Interviewer: What is the target?

Designer: A tol-pal system-associated acyl-CoA thioesterase from Terasakiella, possibly just one domain of it. The site is an exposed strand edge with neighbouring loops and a helix. All structures and binding effects here come from computation, not measurement.

Interviewer: The target sequence is MTEGRMDGETFIFPIRIYYEDTDSGEIVYYANYLKFAERARTEFLRHFNIKQSELLENDRIAFAVRRAEADYRKPAKLDDLLHVHTRLSKLGGASLEMEQVIKRDEETLVSVKVKVACIHLEGRPVPIPTAVRNVFNDMLGKKDGK

The starting minibinder, 84 residues long, is GEEEAEEYIERLDELQDEIDEVAERGDDDEEHNELVREFVELAEEFKSRFPDNVEIEYYPDGTVVVYIFVNGTFYQYVVPFLNQ

The two are predicted to dock like this:
Amino acid sequence: MTEGRMDGETFIFPIRIYYEDTDSGEIVYYANYLKFAERARTEFLRHFNIKQSELLENDRIAFAVRRAEADYRKPAKLDDLLHVHTRLSKLGGASLEMEQVIKRDEETLVSVKVKVACIHLEGRPVPIPTAVRNVFNDMLGKKDGK
Amino acid sequence: GEEEAEEYIERLDELQDEIDEVAERGDDDEEHNELVREFVELAEEFKSRFPDNVEIEYYPDGTVVVYIFVNGTFYQYVVPFLNQ
């Protein structure tokens, strides 16, 4: 089980394509690319010690997708090794935006833009917790200011 | 055509940005919900014009999800009415 790694500002997470991801062993179902992207976002947060289950239990908050945009260029196939490249592109008060590119080697297969909101379980958007915000600010501030 | 669909998407993006700004301030549930109503009305207009490209889901908790597939690009919007 290969874990993700940072390369500069980009988190890179590997995903192997199995039969279950494909239409009868041929190409990957469109919906599965969004699942790959979600998994990569989860591992990105985990890499920085942000565990969504702990936010849910301790703070009664969750990150929820508000908007997603996916551009499907080329299909992945059975046995492909894909890499999901994820970077934080914007940090708001109660939301964040990420850009994700799903690649096979150097070939871009799918591009995803996503906006995620921080919400309280009772349904209201709430500010991103300070500890989490500080992690994200350090990533953006260090790169932008220097 | 596809240019008209992209104009609807731009307008939906603008409304979602306004909704998110009001939600972040957290001080006016009525303003928030009025913007969500405007968003939903626009999404329904879009669906009436492009029925094969737009789906809208309404959830009991007041969440509305809009799915759009145009010219190889998939869009998803999630807008919640606040609990009131």
């Amino acid at each position: 089980m290969t874990e993700g790694r940072m390369d500069g500002e980009t988190f890179i997470f590997p995903i192997r394509i199995y039969y279950e991801d494909t239409d009868s062993g041929e190409i990957v179902y469109y919906a599965n690319y969004l699942k790959f992207a979600e998994r990569a976002r989860t591992e990105f947060l985990r890499h920085f010690n942000i565990k969504q289950s702990e936010l849910l239990e301790n703070d009664r908050i969750a990150f929820a997708v508000r908007r997603a945009e996916a551009d499907y260029r080329k299909p992945a196939k059975l046995d492909d090794l894909l890499h999901v490249h994820t970077r934080l592109s914007k940090l708001g008060g109660a939301s964040l935006e990420m850009e994700q590119v799903i690649k096979r080697d150097e070939e871009t297969l799918v591009s995803v833009k996503v906006k995620v909101a921080c919400i309280h379980l009772e349904g209201r958007p709430v500010p991103i917790p300070t500890a989490v915000r500080n992690v994200f600010n350090d990533m953006l501030g260090k790169k932008d200011g220097k | 055509g596809e240019e008209e669909a992209e104009e609807y998407i731009e307008r939906l993006d603008e409304l979602q940005d306004e909704i998110d700004e009001v939600a972040e301030r957290g001080d006016d549930d009525e303003e928030h919900n009025e913007l969500v109503r405007e968003f939903v009305e626009l999404a329904e207009e879009f669906k009436s014009r492009f029925p094969d490209n737009v789906e809208i889901e309404y959830y009991p908790d007041g969440t509305v999800v809009v799915y759009i597939f145009v010219n190889g690009t998939f869009y998803q919007y999630v807008v919640p009415f606040l609990n009131q």

How do they meet?

Designer: The binder's third strand pairs with the target's backbone at R66, A68 and A70. Its first helix faces the target's R66, R67, K115 and P125. Every replacement is in the binder.

Interviewer: Take D20→Y/F74→L/Q76→L. Helix residue D20 forms a salt bridge with the target's K115. On the strand, F74 touches the target's L34 and Y72, and Q76 pairs with its A68.

Designer: This ranks better and becomes the baseline. Y20 lies against the target's R66, which gains a salt bridge from binder D17. Both leucines keep the backbone pairing. More nonpolar surface may help, but the credit is shared.

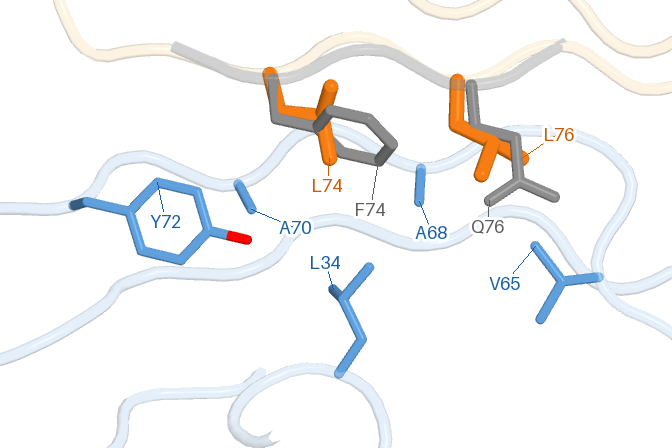
F74→L and Q76→L near the target's L34, A68 and Y72, with old side chains gray, new ones orange and target residues blue. Here and below, any dashes link polar atoms that lie close in one sampled model; some don't hold up in repeat predictions, and the text doesn't count them.

Interviewer: What about Q16→S/L76→F? Helix residue Q16 hydrogen-bonds to the target's R66 backbone, and L76 pairs with its A68.

Designer: The design ranks worse. F76 adds contact with the target's V65 and A68, but S16 only grazes its R66. Serine may be too short for the hydrogen bond.

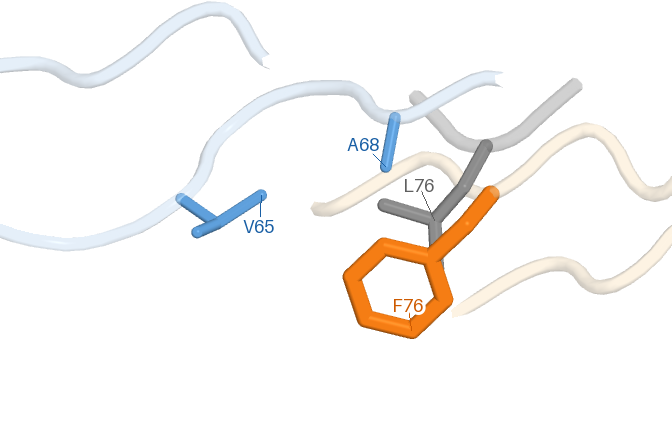
L76→F beside the target's V65 and A68.

Interviewer: And Y20→W/D29→L/Y75→R? Y20 touches the target's R66, D29 in the second helix bridges to its R124, and strand residue Y75 meets its E69.

Designer: They are predicted to be tolerated, without gain. W20 covers the target's A94, S95, A117 and P125, and R75 bridges to its E69. The salt bridges from binder position 29 to R124 and from D17 to R66 disappear, so gains and losses may cancel.

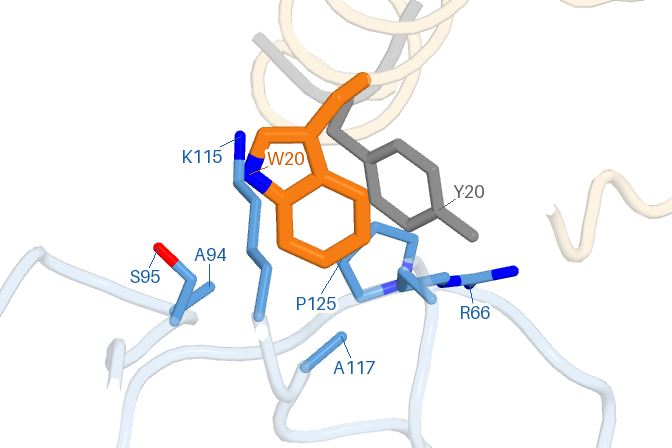
Y20→W among the target's R66, A94, A117 and P125.

Interviewer: Consider Q16→E/L74→I/V78→R. Q16 bonds to the target's R66 backbone, while L74 and V78 pair with its A70 and R66.

Designer: The ranking hardly moves. E16 forms salt bridges with the target's R66 and R67, I74 touches its Y72, and R78 bonds to its V65 backbone. Binder F69 loses Y72. Exposed charge pairs may add little because water competes for them.

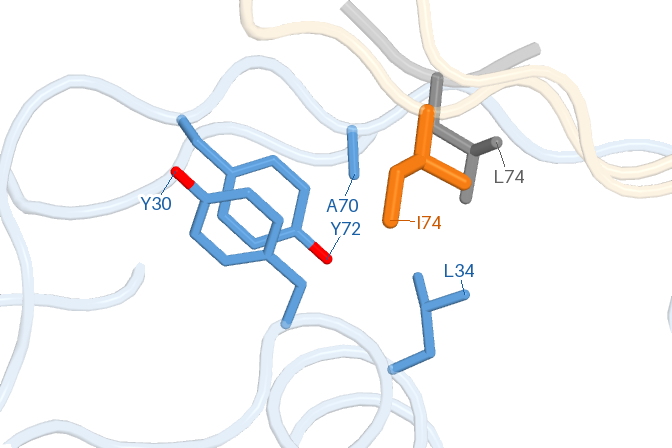
L74→I near the target's A70 and Y72.

Interviewer: How about D13→K/A23→L in the first helix? D13 bridges to the target's R67, and A23 rests on its P125.

Designer: These are predicted to be tolerated, and the baseline stays. L23 still meets the target's P125, while K13 puts a positive charge beside its R67. That suggests the original salt bridge is dispensable.

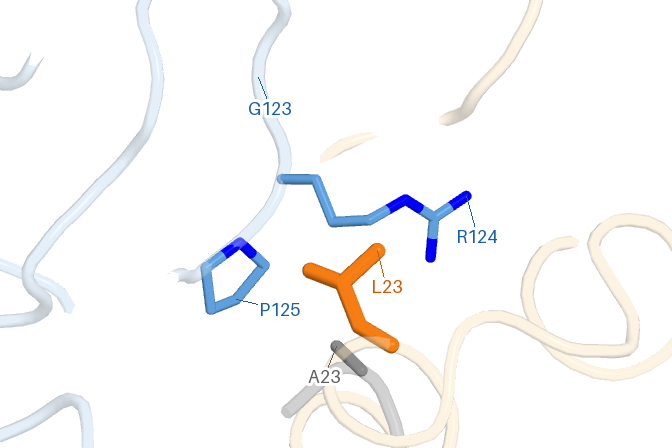
A23→L beside the target's R124 and P125.

Interviewer: Now Q16→R/E24→S/L76→A. Q16 bonds to the target's R66 backbone, helix residue E24 touches its A94, and L76 pairs with its A68.

Designer: It ranks far worse, and the predicted complex is too uncertain to read contacts from. Arginine facing arginines could repel, and the smaller side chains could leave gaps, but both are guesses.

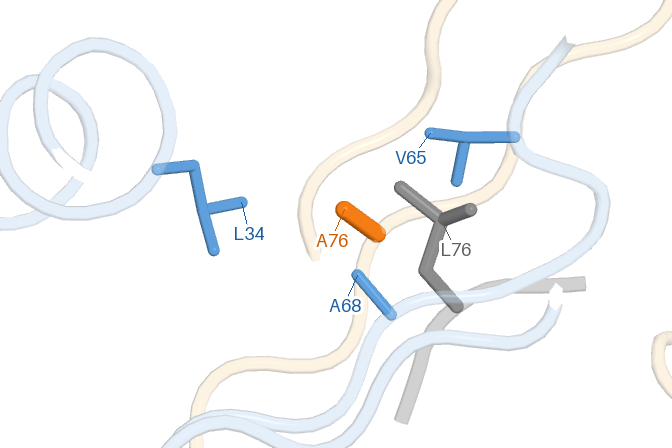
L76→A with the target's L34, V65 and A68.

Interviewer: What of D13→W/G72→Y/Y77→K? D13 bridges to the target's R67, strand residue Y77 lies against that arginine, and loop residue G72 pairs with the target's Y72 backbone.

Designer: The combination is predicted to be very damaging. W13 meets the target's R67, but the new tyrosine trades the backbone bond for contact with its E69, and K77 shifts to its R66. Binder F69 loses the target's Y72. The loop may need glycine's flexibility, and lysine may suit these arginines poorly.

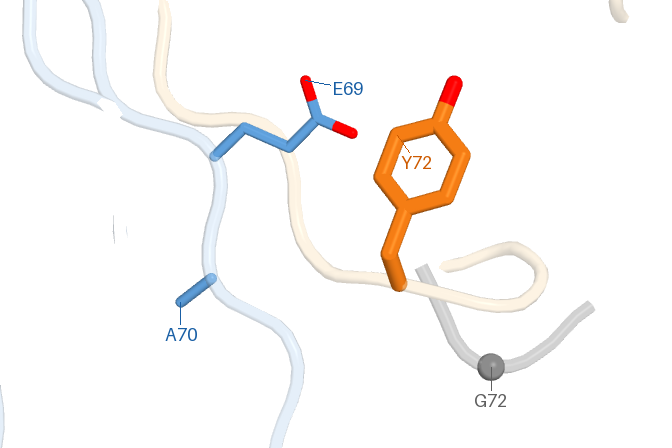
G72→Y near the target's E69 and A70, with the old binder laid onto the new pose.

Interviewer: And D13→N/L74→W/Y75→Q? The old residues meet the target's R67, A70 and E69, respectively.

Designer: This design ranks far worse. N13 hydrogen-bonds with the target's R67, W74 reaches its L34 and Y72, and Q75 still touches its E69. Tryptophan might be too bulky, but the contacts don't explain the drop.

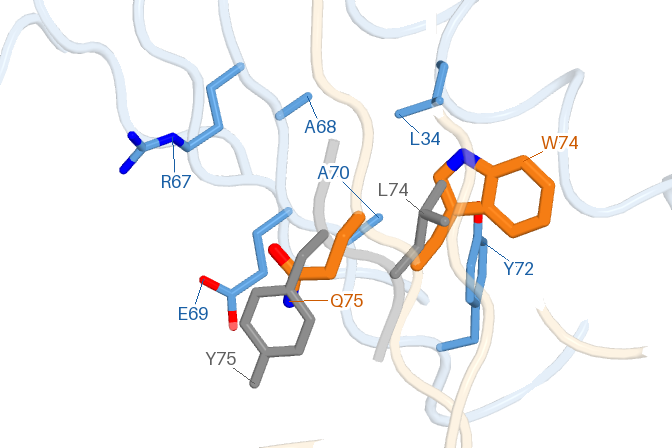
L74→W and Y75→Q near the target's L34, E69 and Y72.

Interviewer: Take Q16→N/F69→M. Q16 bonds to the target's R66 backbone, and F69, on the second strand, touches its Y72.

Designer: The pair is predicted to be advantageous and joins the baseline. N16 hydrogen-bonds to both the backbone and side chain of the target's R66. M69 reaches its Y30 as well as Y72, while binder L74 and L76 settle against its Y72 and A68. The shorter amide and flexible methionine may allow a closer fit, though neither is tested alone.

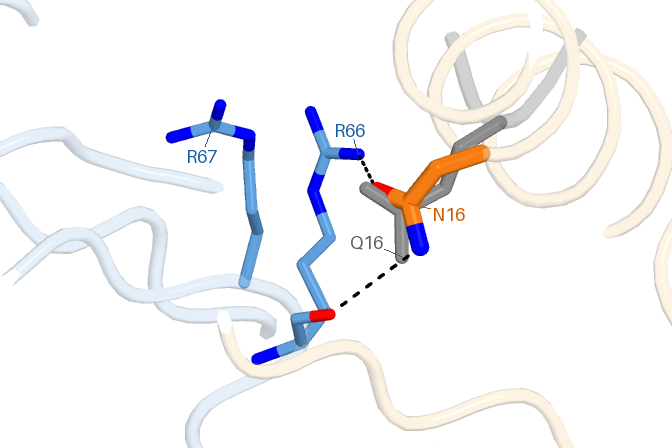
Q16→N beside the target's R66 and R67.

Interviewer: What about D13→I/L82→F? D13 bridges to the target's R67, and loop residue L82 leans on its R124.

Designer: They rank level with the baseline. F82 keeps the contact. I13 makes little contact, but binder D17 picks up the target's R67, perhaps compensating.

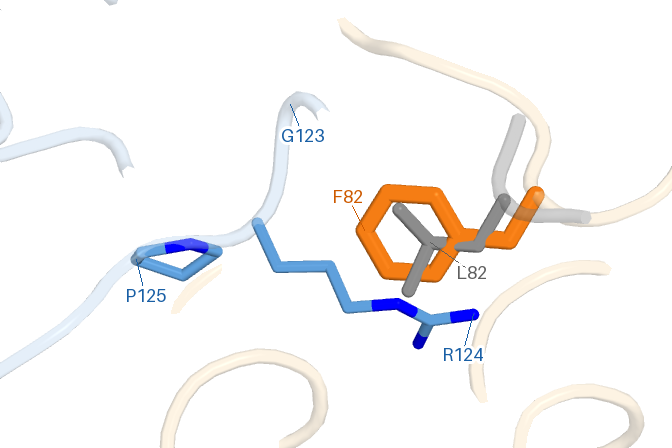
L82→F near the target's G123 and R124.

Interviewer: Next is D17→F/L76→N. Helix residue D17 bridges to the target's R66 and K115, and L76 fits against its A68.

Designer: That ranks far worse. F17 loses those salt bridges, N76 keeps only the backbone pairing, and binder N16 lets go of the target's R66. Losing charge pairing and nonpolar contact together probably explains it.

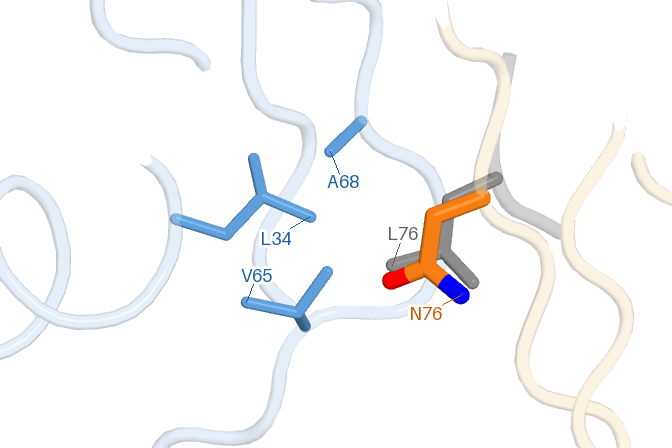
L76→N near the target's V65 and A68.

Interviewer: How does Y20→E/L74→R fare? Y20 spans the target's R66, A117 and P125, and L74 touches its Y72.

Designer: It is predicted to be damaging. E20 bonds with the target's S95 and K115, and R74 lies along its Y30 and Y72. However, binder N16 and D17 lose their bonds to R66, which the tyrosine may have helped position.

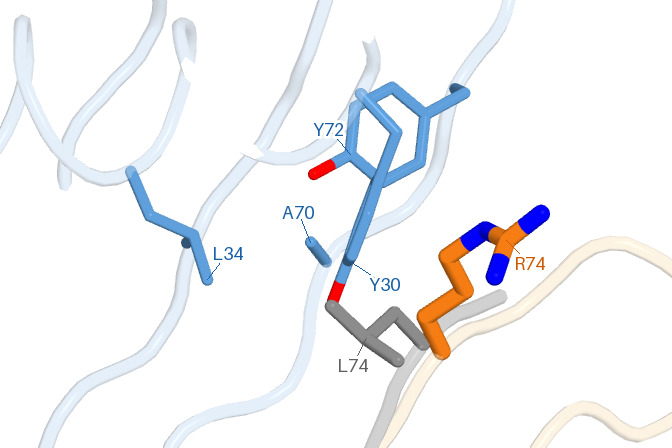
L74→R near the target's Y30 and Y72.

Interviewer: And A23→S/E24→D? A23 rests on the target's P125, while E24 touches its A94 and bonds to that backbone.

Designer: The result ranks worse. S23 keeps the contact, but D24 scarcely reaches the target's A94, and binder N16 loses its bond to the R66 backbone. Aspartate may simply be too short.

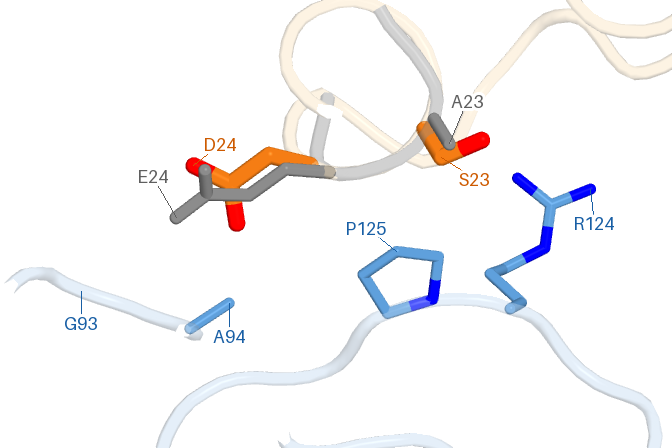
A23→S and E24→D near the target's A94 and P125.

Interviewer: Consider D17→P/G72→S. D17 bridges to the target's R66 and K115, and G72 pairs with its Y72.

Designer: These are predicted to be damaging. S72 keeps the pairing and adds a hydrogen bond, but P17 has no lasting contact, and binder N16 loses its bonds to the target's R66. Proline removes the charge and may also distort the helix.

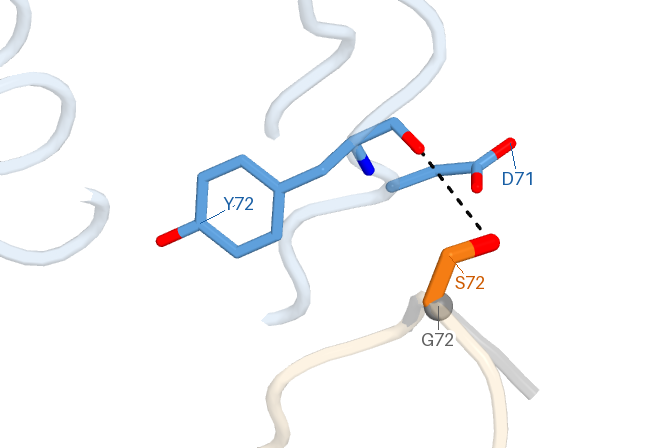
G72→S beside the target's D71 and Y72.

Interviewer: What of Y20→F/D29→E/L74→K? Y20 spans the target's R66, A117 and P125, D29 bridges to its R124, and L74 touches its Y72.

Designer: The design ranks worse. F20 sits on the target's S95 and A117, E29 only brushes its R124, and K74 still meets its Y72. Binder N16 and D17 again lose their bonds to R66. Either that loss or a charge beside the aromatic patch could be responsible.

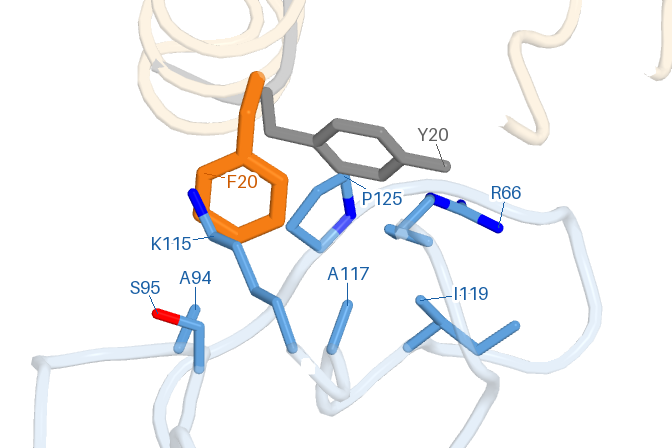
Y20→F among the target's R66, S95 and A117.

Interviewer: How about Y77→I/L82→I? They lie against the target's R67 and R124, respectively.

Designer: They are predicted to be damaging. Both isoleucines make only glancing contact, and binder D17 loses the target's K115. Side chains branching so near the backbone may lack the reach.

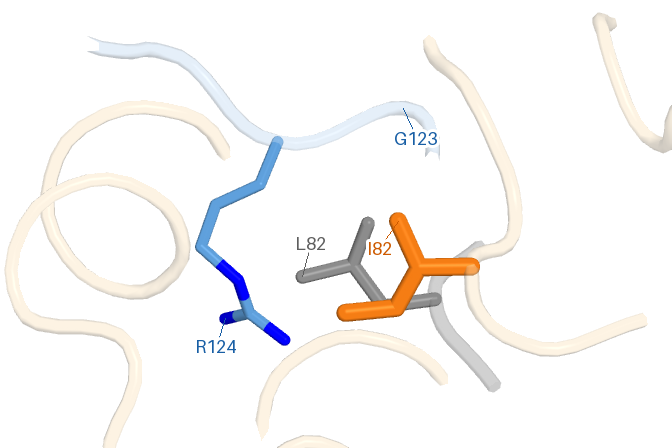
L82→I near the target's G123 and R124.

Interviewer: And G26→Q/Y77→R/V78→A? Loop residue G26 grazes the target's R124, Y77 lies against its R67, and V78 against its R66.

Designer: This ranks far worse. Q26 reaches the target's R124 and R77 bridges to its E69, but R77 also sits near the like-charged R67. A78 keeps only backbone pairing, and binder D17 loses the target's K115. Repulsion and lost packing may outweigh the gains.

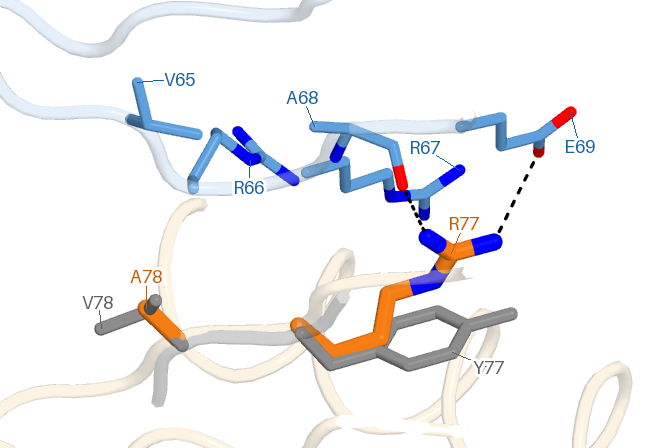
Y77→R and V78→A near the target's R66, R67 and E69.

Interviewer: Which design is best overall?

Designer: The one carrying Q16→N/D20→Y/F69→M/F74→L/Q76→L. It ranks far better than the start, with a confidently predicted interface.

Its sequence is GEEEAEEYIERLDELNDEIYEVAERGDDDEEHNELVREFVELAEEFKSRFPDNVEIEYYPDGTVVVYIMVNGTLYLYVVPFLNQ

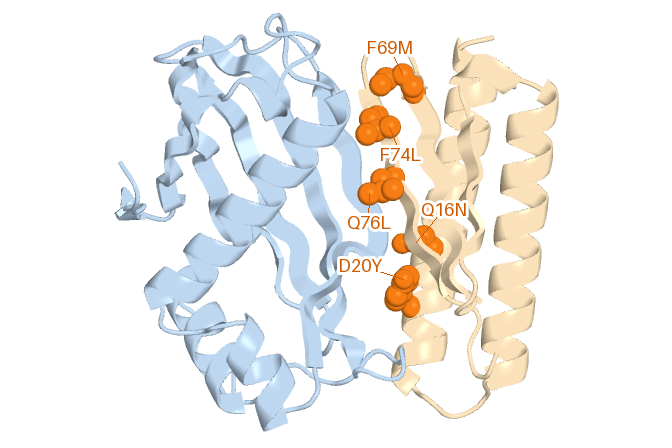
The final complex, with the target pale blue, the binder pale orange and side chains that differ from the start as orange spheres.

Interviewer: What does this target want from a binder?

Designer: The predictions favor a strand that pairs with the target's R66, A68 and A70, with binder G72 extending the pairing to its Y72. They favor medium-sized nonpolar side chains at binder positions 69, 74 and 76, facing the target's Y30, Y72 and A68, and a tyrosine at 77 against its R67.

On the binder's helix, they favor N16 and D17 holding the target's R66, with D17 also reaching K115. A large aromatic belongs at 20, tyrosine or perhaps tryptophan, and glutamate at 24 reaches the target's A94. Binder position 13 looks more permissive.

They suggest avoiding positive charge at binder positions 74 and 77, tryptophan at 74, small or polar residues at 76, and losing the acid at 17. Since the replacements all come in groups, each single-position preference remains an inference.